# Side-chain swaps in a nanobody against a response regulatory domain

The target is a bacterial response regulatory domain-containing protein.

Target sequence: MAELDDSLQRIMLVEDEEDIRAVAELALEAVGGFILKTCPSGQSALDAIETFRPQLILLDVMMPGMDGPTTLQAIRQCPDFARTPAVFMTAKVQPEEVDGYLAQGAADVIPKPFDPMALSDRIREIWHALDPGIRSD

Starting nanobody, numbered sequentially along its chain: QWQLVESGGGLVQAGGSLRLSCTASGFTVSTAYDGWYRQTAGNEREWVAFILPDDFTKYADSVKGRFTISRDNAKNTVYLQMNSLKPEDTAVYYCAAIEYTREYVRLYWGQGTPVTVSS

Backbone model:
């Protein structure tokens, strides 16, 4: 089903704060209709990635121990997910910080706090703006 | 200040029903995003149901067809009607309300009400 492989369904969120994971469940599952896996750490994301097989990964930048950029580097070493689009979520949205995250291979950056009613539309915009080679047409 | 107080938990036989209530003070439930979560020992809370602005309801797959979320604006109360209960529904149930503004998002939790479903 090539067209089903083109549509965004499975999203992984890596976020250490329980309350933010809970709000993301409202925003992405209840409102957005995505299949969501939330992970409280970079390591738990790595442990779950082969089973869940995300099509897009949301990464909080600031996490204790294994931060968002480090988590992205580790995901890129998993062959099936080396090209999976990743989006950083951060309170730090100054232009040079954003440029730095994009240079690290993030597809986009989303500022925190996010609007629970609007996040899913923003994610769909990011998905549709990606190179068609990363997702099927 | 926002406060949420749950009630209605307890011990029930498998196949039975319970109705949880969550009474809000400091805000009006019809203007918030309201939901229920549950938690078993050693695990993270998981969402169960939300009632959205404009009264749309959403449910986790594990409870669809068995649980119903609703609001009573006159009583400033959110309910979770739980039918056909199973032992795996055993958890502490938490009411939640989400406040979003341009400046912040905040989640408020109730204290939790234990539900035990015996086989």
């Amino acid at each position: 089903m090539a067209e089903l492989d083109d549509s965004l369904q499975r999203i992984m969120l890596v976020e250490d704060e329980e309350d933010i994971r809970a709000v993301a469940e409202l925003a992405l599952e209840a409102v957005g209709g995505f299949i969501l896996k939330t992970c409280p750490s970079g390591q738990s994301a790595l442990d779950a990635i082969e089973t869940f097989r995300p099509q897009l990964i949301l990464l909080d930048v600031m996490m204790p121990g294994m931060d968002g950029p480090t988590t992205l580097q580790a995901i890129r070493q998993c062959p099936d997910f080396a090209r999976t689009p990743a989006v950083f979520m951060t309170a730090k949205v100054q232009p040079e910080e954003v440029d730095g995250y994009l240079a690290q291979g993030a597809a986009d950056v989303i500022p925190k706090p996010f609007d629970p009613m609007a996040l899913s539309d923003r994610i769909r915009e990011i998905w549709h703006a990606l190179d068609p080679g990363i997702r099927s047409d | 200040q926002w406060q949420l107080v749950e009630s209605g938990g307890g011990l029930v036989q498998a196949g039975g029903s319970l109705r949880l209530s969550c009474t809000a003070s400091g805000f009006t439930v019809s203007t918030a995003y309201d939901g229920w979560y549950r938690q078993t020992a050693g695990n993270e809370r998981e969402w169960v149901a939300f009632i959205l602005p404009d009264d749309f309801t959403k449910y986790a797959d594990s409870v669809k067809g068995r649980f119903t979320i609703s609001r009573d604006n006159a009583k400033n109360t959110v309910y979770l009607q739980m039918n056909s209960l199973k032992p795996e529904d055993t958890a502490v149930y938490y009411c939640a309300a989400i406040e979003y503004t341009r400046e912040y998002v905040r989640l408020y939790w109730g204290q939790g009400t234990p539900v035990t479903v015996s086989s």

All structures and outcomes here are computed predictions, and none has been tested experimentally.

## Round 1: Tyr33Phe

With the starting nanobody as the reference, what does removing a hydroxyl from CDR1 do?

Result: The ranking is about unchanged, so Tyr33 stays. Both rings lie against the target's Leu26 and Met117, and phenylalanine also reaches Pro116. The hydroxyl appears dispensable.

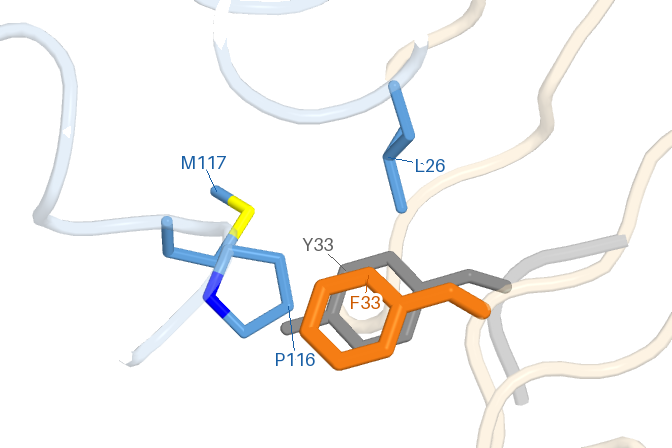
Tyr33Phe, with the old side chain gray, the new one orange, and target residues Leu26, Pro116 and Met117 blue. The close-ups each come from a single predicted structure, whose polar contacts are dashed; a bond that most other predictions lack is treated as absent in the text.

## Round 2: Phe50His

How does a smaller, more polar ring fare in CDR2?

Result: It ranks far lower. Phe50 covers the target's Leu26 and Ala30, whereas the histidine variant cannot be placed reliably on the target. This nonpolar patch probably needs a more hydrophobic partner.

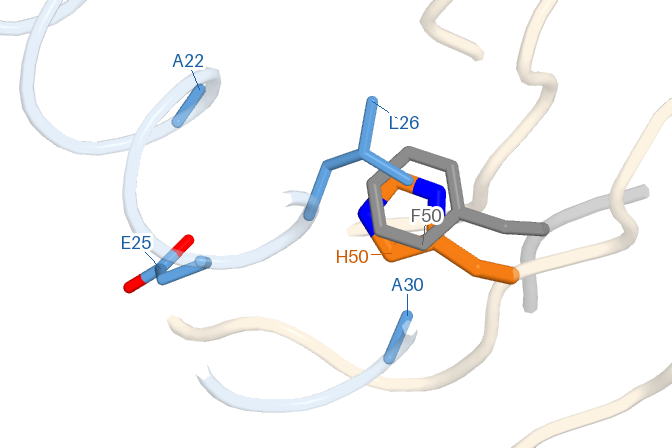
Phe50His beside target residues Ala22, Glu25, Leu26 and Ala30.

## Round 3: Leu107Lys

What happens when this CDR3 position gains a positive charge?

Result: The swap is computed to be strongly unfavorable. Leucine touches the target's Asp19, Ala22 and Val23, but with lysine no dependable complex emerges. Burying a charge beside nonpolar residues may cost more than any attraction to Asp19 repays.

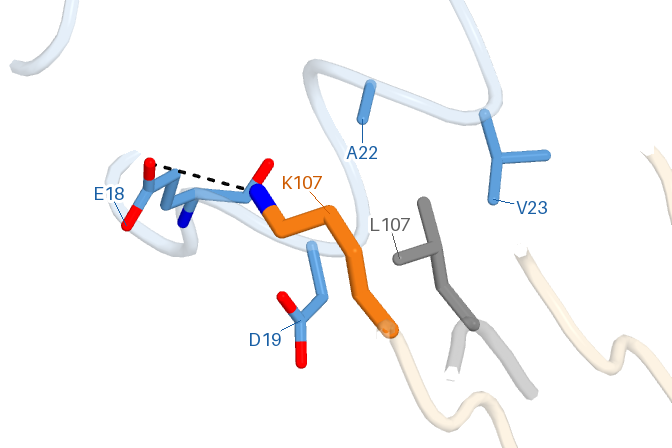
Leu107Lys with target residues Glu18, Asp19, Ala22 and Val23.

## Round 4: Tyr100Trp

What is the effect of a larger aromatic group in CDR3?

Result: It ranks level with the reference, which stands. Like tyrosine, tryptophan lies along the target loop at Phe114, Asp115 and Pro116. It adds a hydrogen bond to the Phe114 backbone, with no evident benefit.

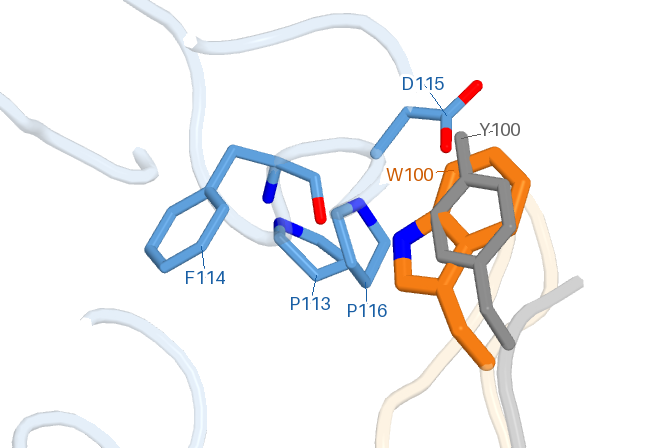
Tyr100Trp with target residues Pro113 through Pro116.

## Round 5: Tyr100Val

How does a small, branched residue fare at the same position?

Result: The swap is computed to be neutral and is not kept. Valine retains only Pro116 of the target loop, while the binder's Trp47 gains a backbone hydrogen bond with the target's Glu25, possibly offsetting the loss.

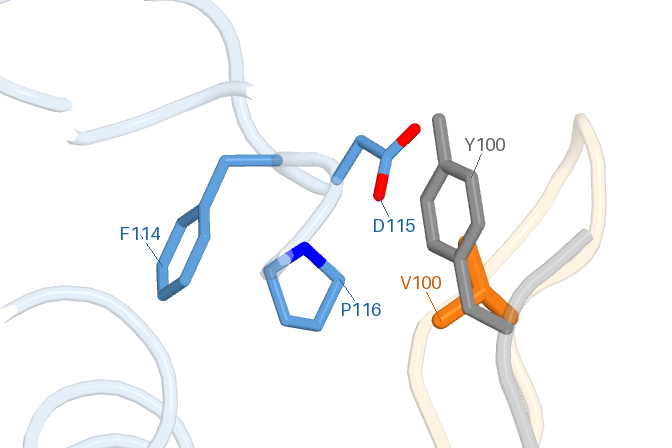
Tyr100Val near target residues Phe114, Asp115 and Pro116.

## Round 6: Leu52Phe

What follows from putting a ring at this CDR2 position?

Result: Predicted binding hardly moves, and Leu52 remains. Leucine contacts the target's Val31, and phenylalanine adds Leu26 and Met117. Touching more of the target need not improve a design.

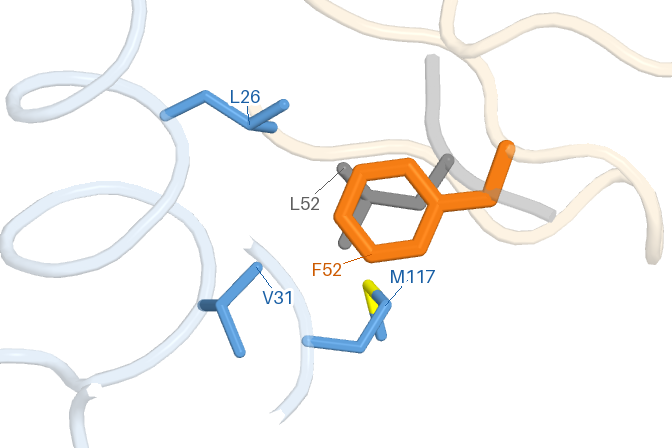
Leu52Phe with target residues Leu26, Val31 and Met117.

## Round 7: Leu107Asn

How does an uncharged amide compare with leucine in CDR3?

Result: The two rank about equally, leaving the reference in place. Asparagine gives up the target's Ala22 and Val23 but stays against Asp19 and hydrogen-bonds to its backbone. The polar bond may compensate for the lost packing.

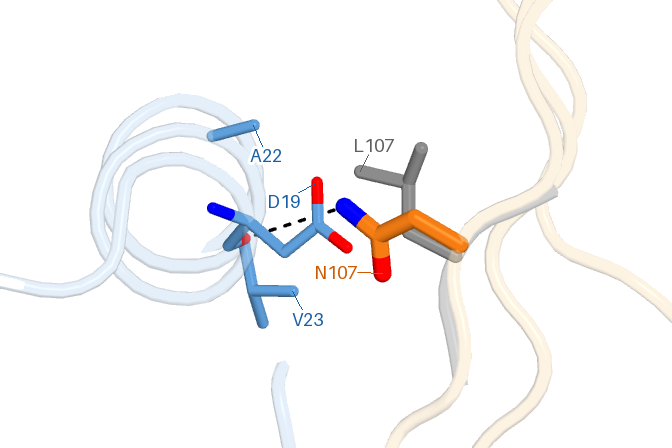
Leu107Asn beside target residues Asp19, Ala22 and Val23.

## Round 8: Val105Asp

What does a negative charge do at this CDR3 position?

Result: It is predicted to diminish binding sharply. Valine nestles against the target's Val23 and Pro113, which aspartate only grazes. Neither side chain can hydrogen-bond to a carboxylate, so shedding its water is probably too costly.

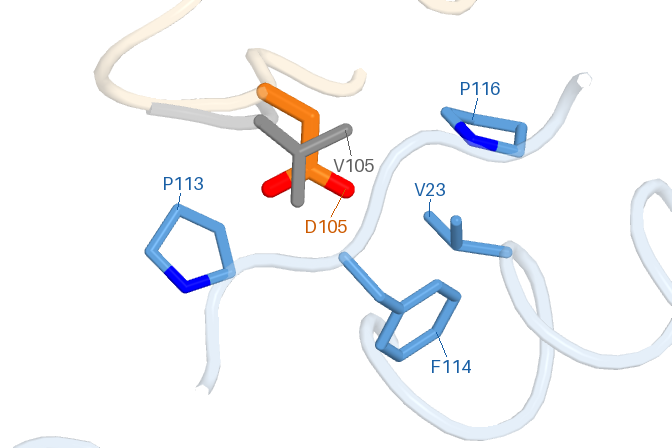
Val105Asp with target residues Val23, Pro113, Phe114 and Pro116.

## Round 9: Lys58Asp

How does the design respond to a charge reversal in CDR2?

Result: It ranks far lower. Lys58 rests on the target's Ala30, and the aspartate variant has no convincing placement. The shorter side chain may lose that contact, and its charge may repel the target's neighboring Glu29.

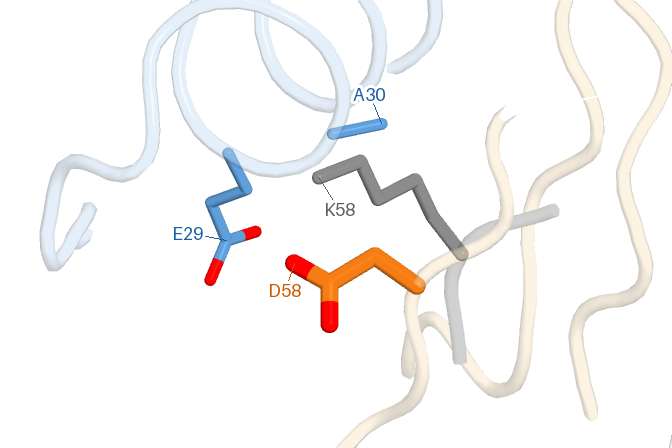
Lys58Asp near target residues Glu29 and Ala30.

## Round 10: Leu107Val

What if this CDR3 side chain shrinks but stays nonpolar?

Result: The swap is predicted to boost binding greatly, and the variant becomes the reference. Valine keeps the target's Asp19 and lets go of Ala22 and Val23, while the binder's Tyr100 newly reaches the target's Pro113.

Asparagine gives up the same contacts without a gain, so relief of crowding alone is an unlikely explanation. Valine branches next to the backbone and favors extended conformations, which may help CDR3 settle against the target loop.

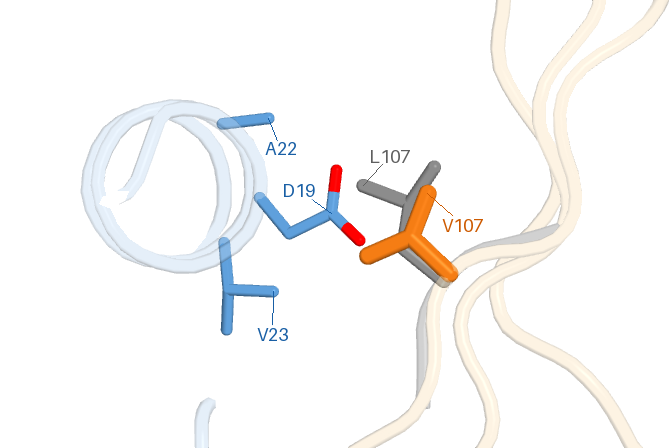
Leu107Val with target residues Asp19, Ala22 and Val23.

## Round 11: Tyr33Ile

With Val107 in place, how does an aliphatic residue compare with the CDR1 ring?

Result: The swap is computed to be highly unfavorable. Isoleucine still meets the target's Leu26 and Met117, but the binder's Tyr100 loses the target's Pro113. Since phenylalanine is tolerated in round 1, a flat ring may seat the binder in a way that hydrophobicity alone cannot.

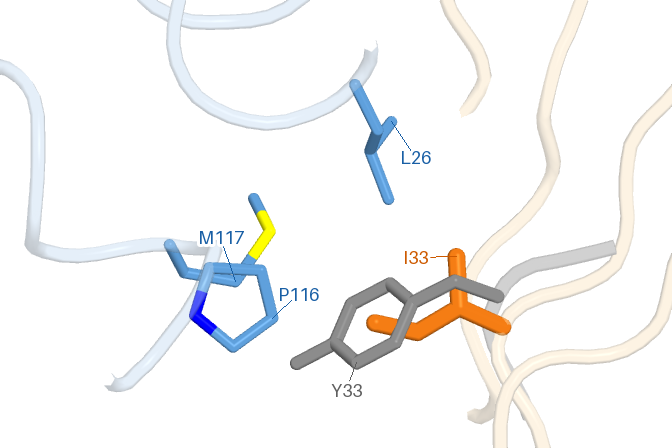
Tyr33Ile beside target residues Leu26, Pro116 and Met117.

## Round 12: Leu52Arg

What does a long, positive side chain do here in CDR2?

Result: Predicted binding diminishes steeply. In this reference, Leu52 only brushes the target's Leu26 and Met117. Arginine finds no lasting contact, and the binder's Trp47 loses its hydrogen bond to the target's Glu29. A charge beside the nonpolar patch may unsettle the surrounding interface.

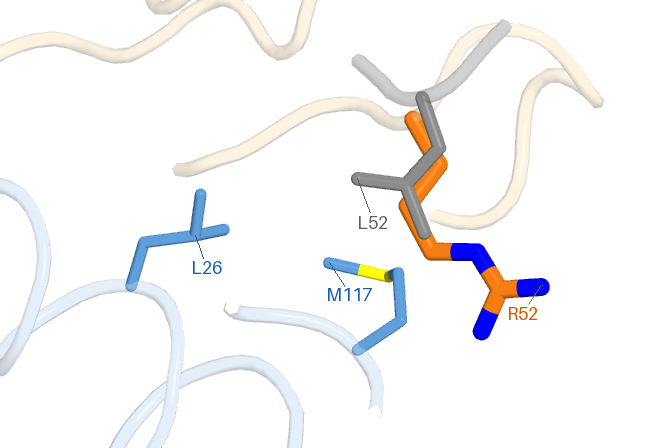
Leu52Arg with target residues Leu26 and Met117.

## Round 13: Val105Asp

How does this CDR3 aspartate fare alongside Val107?

Result: Again it ranks far lower. Val105 sits against the target's Val23 and Pro113, whereas the variant yields no reliable arrangement of the two proteins. The same outcome in two backgrounds supports a nonpolar preference here.

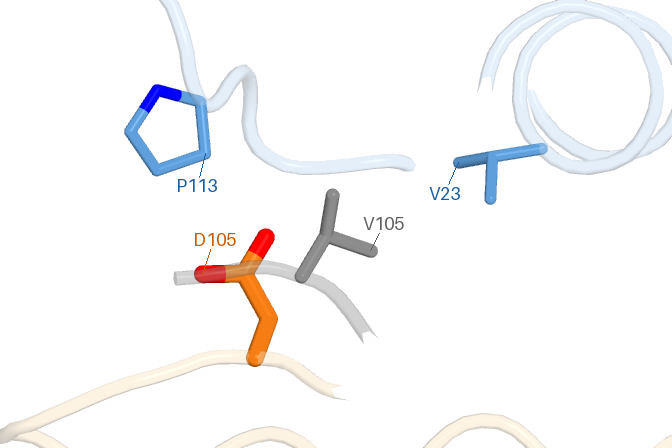
Val105Asp, laid onto the reference's pose, with target residues Val23 and Pro113.

## Round 14: Phe50Tyr

What comes of adding a hydroxyl to this CDR2 ring?

Result: The ranking holds roughly steady, so Phe50 is retained. Tyrosine preserves the contacts with the target's Leu26 and Ala30, though the binder's Tyr37 no longer rests on the target's Ala22. Set beside histidine, this suggests that the six-membered carbon ring is what matters.

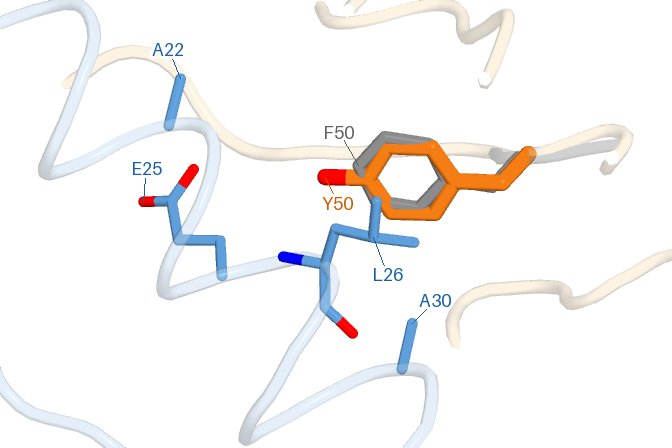
Phe50Tyr near target residues Ala22, Glu25, Leu26 and Ala30.

## Round 15: Tyr33Gln

How does a flexible, polar residue fare in CDR1?

Result: It ranks lower. Glutamine keeps the target's Leu26 but loses Met117, consistent with a preference for a ring. The contacts do not explain why isoleucine, which keeps both, suffers more.

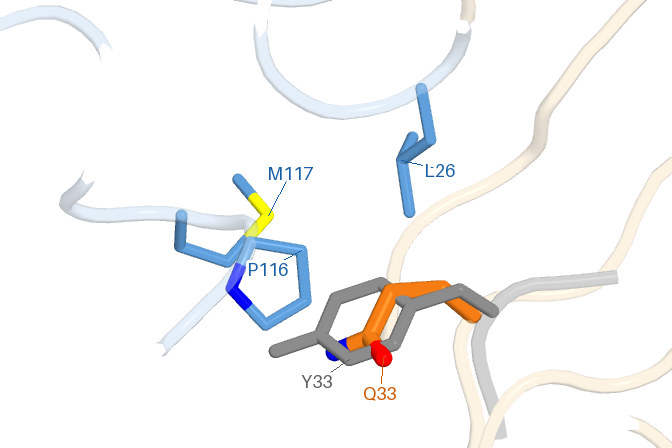
Tyr33Gln with target residues Leu26, Pro116 and Met117.

## Round 16: Tyr100Asn

What happens when a short amide replaces this CDR3 ring?

Result: The swap is computed to be unfavorable. Tyrosine spans the target's Pro113 through Pro116, while asparagine leans only on Pro116 and hydrogen-bonds to Asp115. That bond apparently cannot replace the lost nonpolar surface.

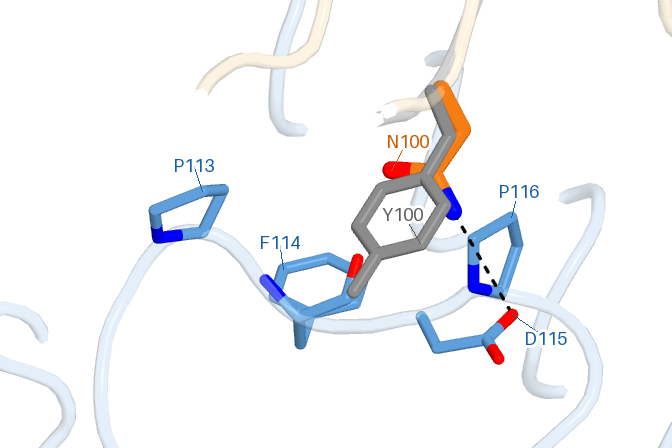
Tyr100Asn beside target residues Pro113 through Pro116.

## Round 17: Arg102Pro

What does a proline do in the middle of CDR3?

Result: The variant ranks higher and becomes the reference. Both residues merely skim the target's Pro113, so contacts do not account for the gain. Proline restricts the backbone and may steady the loop, though removing the charge could also matter.

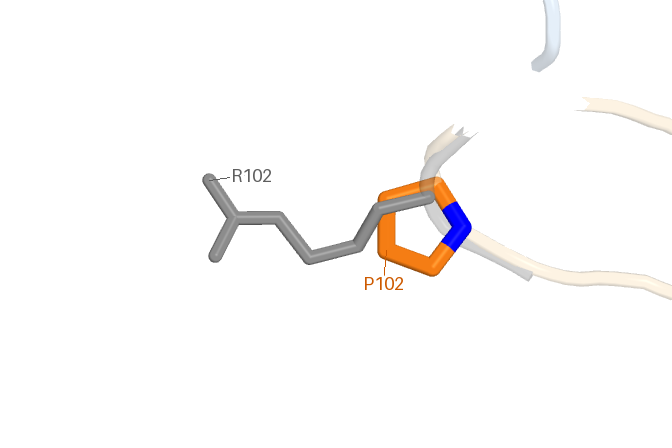
Arg102Pro, with no target residue close enough to be drawn.

## The design with Arg102Pro/Leu107Val

The best design overall carries Arg102Pro/Leu107Val and ranks far higher than the start.

Final sequence: QWQLVESGGGLVQAGGSLRLSCTASGFTVSTAYDGWYRQTAGNEREWVAFILPDDFTKYADSVKGRFTISRDNAKNTVYLQMNSLKPEDTAVYYCAAIEYTPEYVRVYWGQGTPVTVSS

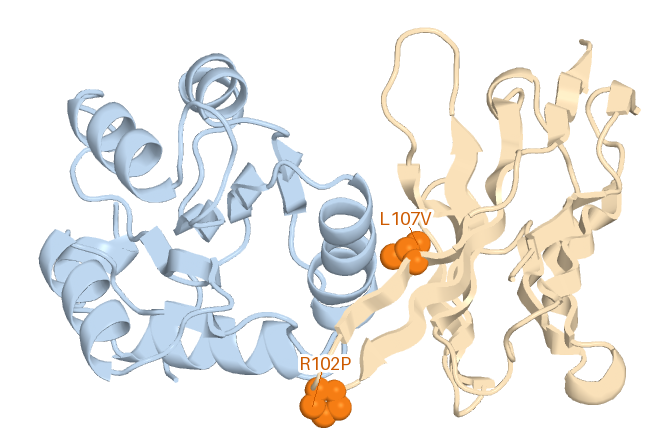
The whole final complex, with the target pale blue, the binder pale orange and the Arg102Pro/Leu107Val side chains as orange spheres.

## What this target wants from a binder

The predictions favor nonpolar cover over the target's helical Val23, Leu26 and Ala30 and its loop from Pro113 to Met117. On the binder, that means phenylalanine or tyrosine at 33 and 50, leucine or phenylalanine at 52, and valine at 105. Position 100 accepts tyrosine, tryptophan or valine in the starting background. Lysine is preferred to aspartate at 58. The gains come from compact valine at 107 and proline at 102, possibly through their effect on CDR3's shape.

Several binder residues that are never swapped also carry the modelled interface. Ile98 lies against the target's Val23 and Leu26. In the framework, Tyr37, Trp47 and Trp109 hydrogen-bond to the target's Ala22 backbone, Glu29 and Asp19 respectively, and Arg45 forms a salt bridge with the target's Glu18.

The predictions disfavor charges beside the nonpolar surface, as with Arg52, Asp105 or Lys107 on the binder, as well as histidine at 50, asparagine at 100 and loss of the ring at 33. An extra contact or hydrogen bond is not by itself enough to lift a design's rank.